The target is a BolA protein from Rhodobacterales. Its site is largely helical, with one stretch carrying an arginine among small residues, another rich in alanine and glycine, and loops at the edges.

Target sequence: MGRKMDRAAEIRATLERSFDAQFLEVVDESAQHNGHAGAPDGGQSHFRVRIRAPELSAMSRINRHRAIHGAIGSDLMGKIHALAIEVDA

Starting antibody Fv: VH: EVQLVQSGAEVKKPGESLKISCKGSGYSFEGYEIGWVRQMPGKGLEWMGIILPLVGFKRYSPSFQGQVTISADKSITTAYLQWSSLKASDTAMYYCARDVLFYSEGDIDLWGQGTLVTVSS VL: DIVMTQTPLSSPVTLGQPASISCRSSQSVRLTEDTSLLSWLQQRPGQPPRLLIYEASNRFSGVPDRFSGSGAGTDFTLKISRVEAEDVGVYYCMQVLKVPNTFGGGTKVEIK

Predicted complex (target, then binder):
Amino acid sequence: MGRKMDRAAEIRATLERSFDAQFLEVVDESAQHNGHAGAPDGGQSHFRVRIRAPELSAMSRINRHRAIHGAIGSDLMGKIHALAIEVDA
Amino acid sequence: EVQLVQSGAEVKKPGESLKISCKGSGYSFEGYEIGWVRQMPGKGLEWMGIILPLVGFKRYSPSFQGQVTISADKSITTAYLQWSSLKASDTAMYYCARDVLFYSEGDIDLWGQGTLVTVSS
Amino acid sequence: DIVMTQTPLSSPVTLGQPASISCRSSQSVRLTEDTSLLSWLQQRPGQPPRLLIYEASNRFSGVPDRFSGSGAGTDFTLKISRVEAEDVGVYYCMQVLKVPNTFGGGTKVEIK
């Protein structure tokens, strides 16, 4: 009974819960890191987050990453390989 | 060994302040959100709000915004719920819980034992 | 706020017989077409709540398989196939899609 995974939607839900985001974009970039267009499924390992939120704007870059990782949570973070983070001013 | 332990029962008068605690142990406390839930006598559950102790960010239910303060001290792995001026209607059981949105195998459902707050004149 | 409505309020059940609890939300709690962010909790007398079901139908670790959840979007059901004495308590649905998270009013399951 395999559940169809949508990790981008899951990441988005965690961030929307924790932050009052003015803008939030979560992109699955797994195909770019597999090296081939048309590579079979399985991806959902590499993600990019772009977010604008008042709570994050006042933070150092290190604290922004910590806050975003904490909001996503160690369980979900453990299921993905890489996360690129862009915090808009 | 993973647990949330709450401070003991409180009996207070209207107008007094109160800060109750929720201490986590056996896990990396600061990286997990802590939620607070109220249960008035004989009533159901109410979600009050959530905090991420790592950075101190919090979200409140609108019903509780401005009525309580949620905070945390990650150095002693403790979350807090605080009133500046208690009302009789604050009489309730208060639970803290580790709030996980997406579960995987091996995850723990973690709740404190509850803190009963009684406010009466 | 998303309003969660549970029925029945009370469910007296003979030992070994099934129980069924309904939960309806005022708005869809669907995260994706395949996933609804709806949990079921059990609160035994004098105890904190505990998680039974997450994402509408996923049984949490250690929960007996006589508990099952179904539904999507706005209509959800928790079933207990054969009620045991230890199942006495109050059951709550909770949506976790939107802040504030909201609970149903609860359904008391008791042995008659």

The structures here are all computed, so read every effect on binding as a prediction rather than a measurement. H: and L: mark the antibody's heavy and light chains, target residues have no prefix, and numbering is sequential along each chain.

At the start, H:Glu33 and H:Asp99 both form salt bridges with Arg17, while H:Ile50 and L:Val99 lie against it. CDR-H3 covers Glu10, Ala13 and Thr14, and CDR-H2 reaches from Phe19 across to Gly70. This design is the first reference.

The first mutant pairs H:Leu54Asp with L:Thr32Asn and is predicted to diminish binding sharply. In the reference, H:Leu54 rests against Arg66 and L:Thr32 against Asp6; the mutant cannot be placed reliably. Aspartate might seem a natural partner for Arg66, but it gives up nonpolar surface and is costly to desolvate. Either swap could be responsible.

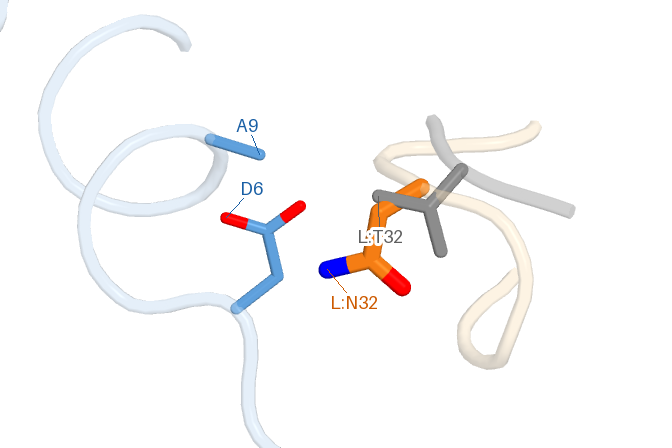
L:Thr32Asn is overlaid on the reference pose near Asp6 and Ala9, with the old side chain gray, the new one orange and target residues blue. The close-ups each come from a single predicted structure, whose polar contacts are dashed; the description keeps to bonds found in a majority of the models.

H:Lys58Thr is predicted to boost binding and joins the reference. Neither side chain at this CDR-H2 position keeps a steady hold on the target, so the contacts do not explain the gain.

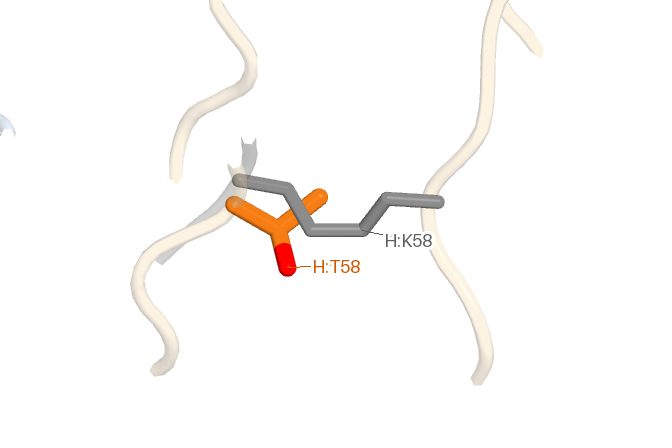
H:Lys58Thr is shown with no target residue near enough to draw.

Combining H:Leu101Glu and L:Thr35Tyr gives a far poorer predicted binder. H:Leu101 lies across Ala13, Thr14 and Arg17, whereas L:Thr35 only grazes Lys4, and the mutant has no dependable pose. Burying a carboxylate against that helix is a plausible cost, though the bulky tyrosine may contribute.

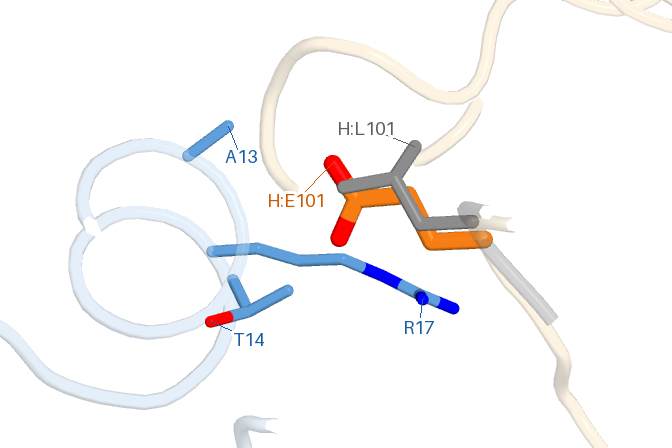
H:Leu101Glu appears beside Ala13, Thr14 and Arg17.

H:Asp99Thr alone is predicted to be very harmful. It removes a CDR-H3 salt bridge to Arg17, and no convincing complex remains. In this setting, the charge pair seems to help anchor the antibody.

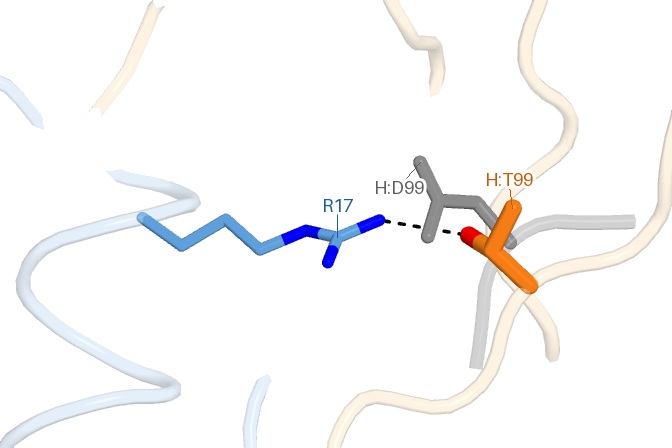
H:Asp99Thr is drawn with Arg17.

The same H:Asp99Thr together with H:Phe57Leu is predicted to boost binding greatly, and both swaps enter the reference. H:Phe57 contacts Phe19, Glu55, Leu56 and Met59; the smaller leucine keeps Phe19 and Glu55 and trades the others for Ser18. H:Thr99 now hydrogen-bonds to Arg17. Since threonine alone fares badly, leucine makes the difference, perhaps by letting the antibody settle where a neutral partner can engage the arginine.

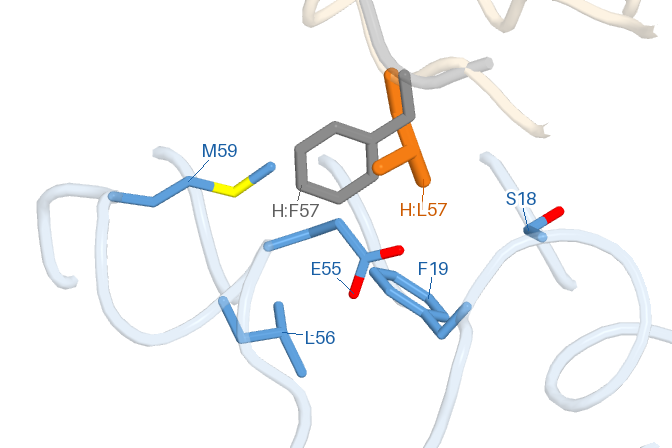
H:Phe57Leu sits among Ser18, Phe19, Glu55, Leu56 and Met59.

The mutant carrying H:Glu33His and H:Ser104Pro is a better predicted binder and becomes the reference. In CDR-H1, histidine replaces the salt bridge to Arg17 with a hydrogen bond and packing, and preserves the hydrogen bond to Ser18. In CDR-H3, proline rests on Asp75, which serine merely brushes. Closer packing or a stiffer loop could each help, and their shares cannot be separated.

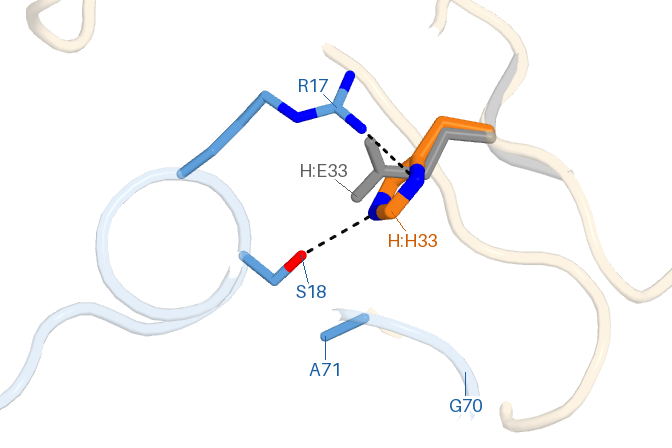
H:Glu33His is shown with Arg17, Ser18, Gly70 and Ala71.

H:Val55Pro is predicted to diminish binding. Both residues touch Ala67, while H:Leu52 gains Ala71 and framework H:Lys74 no longer sits near the like-charged Arg66. Those changes look benign, so the cost may lie in proline's restriction of the CDR-H2 backbone.

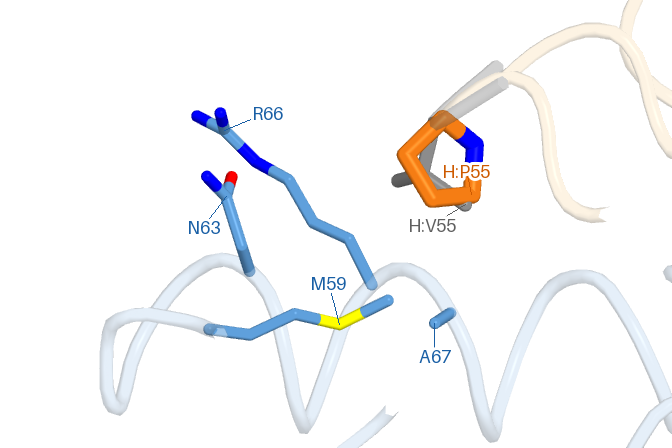
H:Val55Pro appears with Met59, Asn63, Arg66 and Ala67.

Making H:Leu57Phe and H:Phe102Ser together yields a much poorer predicted binder. Serine loses the ring's contacts with Glu10, Ala13 and Thr14, and phenylalanine at H:57 exchanges Ser18 for Met59. Nearby, H:Leu54 leaves Arg66 and H:Arg59 loses its hydrogen bond to the Arg17 backbone. Uncovering the helix and shifting CDR-H2 may both matter.

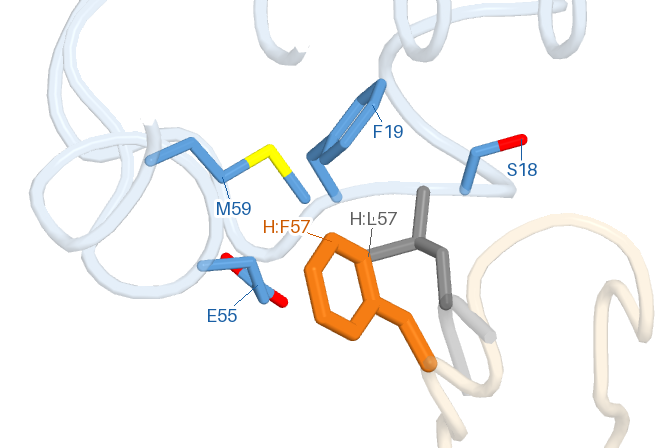
H:Leu57Phe is drawn against Ser18, Phe19, Glu55 and Met59.

H:Pro104Tyr leaves predicted binding about the same, so proline stays. Tyrosine retains Asp75 and reaches Lys79, but H:Asp107 now lies near Asp75, and repulsion between these acids may offset the added packing.

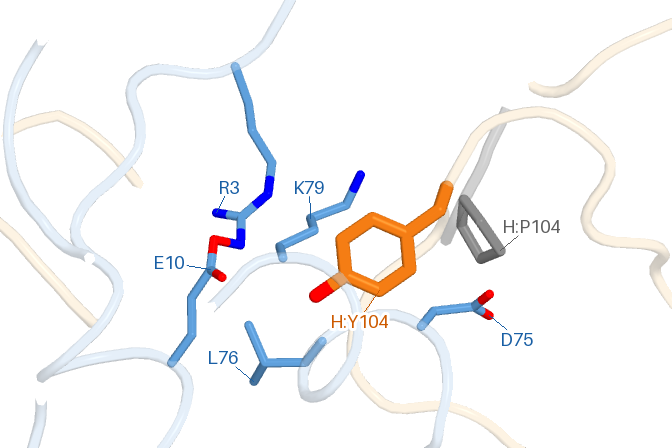
H:Pro104Tyr is shown with Arg3, Glu10, Asp75, Leu76 and Lys79.

H:Gly31Tyr is predicted to be harmless, with no clear benefit, and is not kept. This CDR-H1 glycine only skims Gly70, and tyrosine finds no lasting contact, which suggests that the ring lies outside the interface.

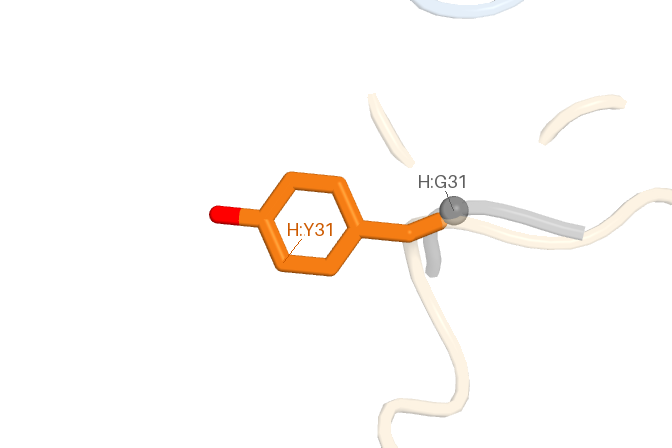
H:Gly31Tyr appears without target residues, none being close enough to draw.

With H:Leu52Phe, the antibody is a poorer predicted binder. Leucine lies on Gly70; phenylalanine also reaches Ala71, while H:Leu57 slips from Ser18 toward Met59. Glycine allows close approach to a helix backbone, and a larger ring there may push CDR-H2 out of position.

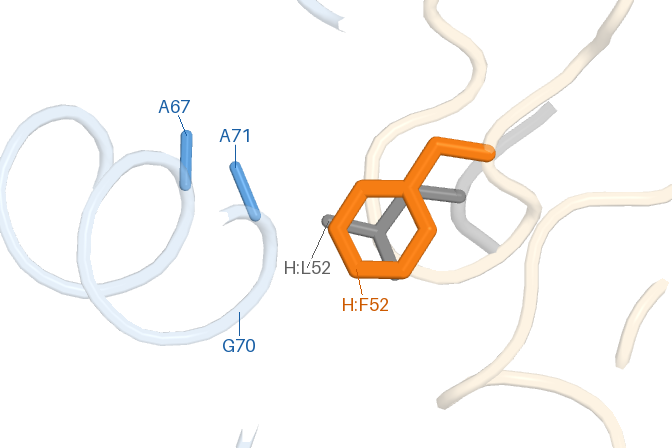
H:Leu52Phe faces Ala67, Gly70 and Ala71.

L:Thr35Ile makes little difference to predicted binding, and the reference stands. Isoleucine turns a glancing contact with Arg3 into packing, but a nonpolar touch on this loop near the N-terminus is apparently worth little.

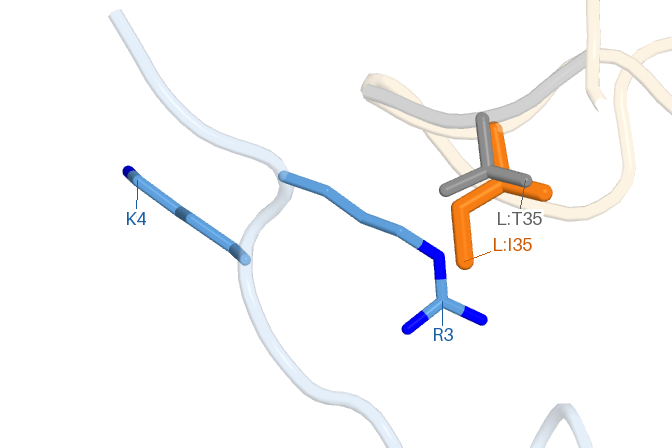
L:Thr35Ile is drawn beside Arg3 and Lys4.

H:Leu57Phe with L:Thr35Ser is predicted to be harmful. Serine grazes Arg3 just as threonine does. Phenylalanine again loses Ser18, now touching Met59 and Ala67, and H:Phe102 loses Ala13. The ring is the likelier cause, although the swaps are not separated. As with H:Leu52Phe, a move from Ser18 toward Met59 accompanies the poorer outcome.

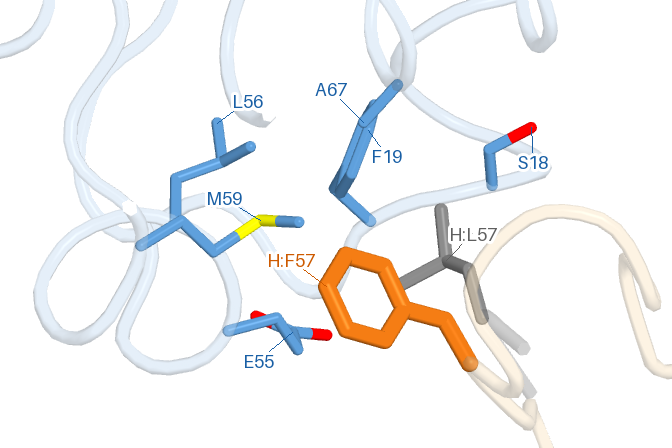
H:Leu57Phe appears among Ser18, Phe19, Glu55, Leu56, Met59 and Ala67.

H:Arg59Leu is predicted to diminish binding severely. The arginine hydrogen-bonds to the backbone of Glu16, Arg17 and Phe19 and lies along Ser18, Phe19 and Asp20. A guanidinium suits the free carbonyls at a helix end, whereas leucine's side chain cannot donate hydrogen bonds, which probably explains why no reliable pose emerges.

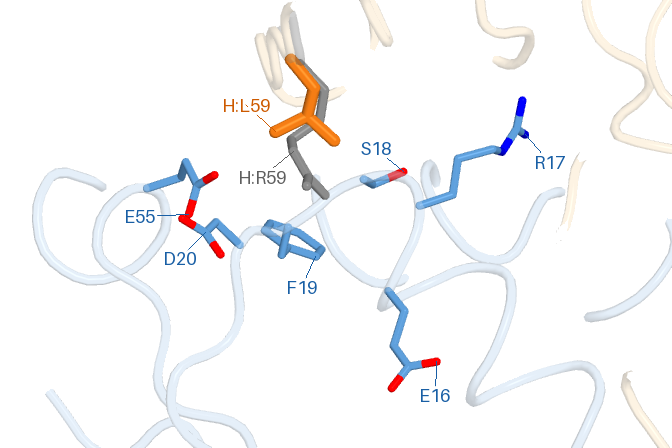
H:Arg59Leu is overlaid on the reference pose with Glu16, Arg17, Ser18, Phe19, Asp20 and Glu55.

H:Leu54Phe plus L:Leu31Phe makes a far poorer predicted binder. The leucines contact Arg66 and Ala9 respectively, and with rings in their place the binding mode becomes uncertain. Crowding at either position is possible.

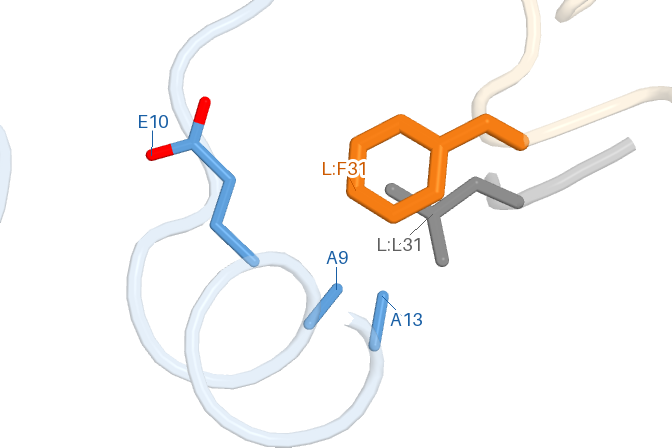
L:Leu31Phe is shown near Ala9, Glu10 and Ala13.

The best design overall carries H:Glu33His, H:Phe57Leu, H:Lys58Thr, H:Asp99Thr and H:Ser104Pro. It is a far better predicted binder than the start, with a confidently modeled interface.

Final sequence: VH: EVQLVQSGAEVKKPGESLKISCKGSGYSFEGYHIGWVRQMPGKGLEWMGIILPLVGLTRYSPSFQGQVTISADKSITTAYLQWSSLKASDTAMYYCARTVLFYPEGDIDLWGQGTLVTVSS VL: DIVMTQTPLSSPVTLGQPASISCRSSQSVRLTEDTSLLSWLQQRPGQPPRLLIYEASNRFSGVPDRFSGSGAGTDFTLKISRVEAEDVGVYYCMQVLKVPNTFGGGTKVEIK

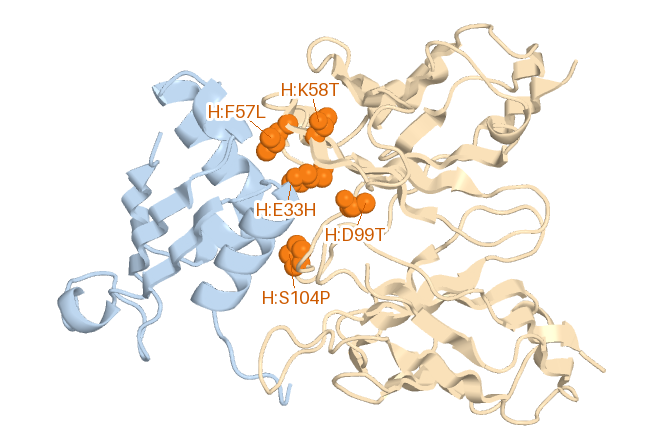
The final complex shows the target in pale blue and the antibody in pale orange, with side chains that differ from the start as orange spheres.

The predictions favor an interface built around Arg17 and the end of its helix. H:His33 and H:Thr99 supply hydrogen bonds, H:Ile50 and L:Val99 provide nonpolar walls, and H:Arg59 grips the backbone. Salt bridges to Arg17 appear dispensable, but threonine at H:99 is best accompanied by leucine at H:57, seated against Ser18 and Phe19. The models also favor hydrophobic H:Leu101 and H:Phe102 over Ala13 and Thr14, moderate aliphatic side chains at H:52, H:54, H:55 and L:31, and threonine over lysine at H:58.

They argue against removing H:Arg59, enlarging H:52 to phenylalanine or placing proline at H:55. Less certainly, because these swaps come in pairs, they disfavor acids at H:54 and H:101, serine at H:102, and rings at H:54 and L:31. Extra bulk at H:31 or H:104, or isoleucine at L:35, is tolerated but brings no predicted gain.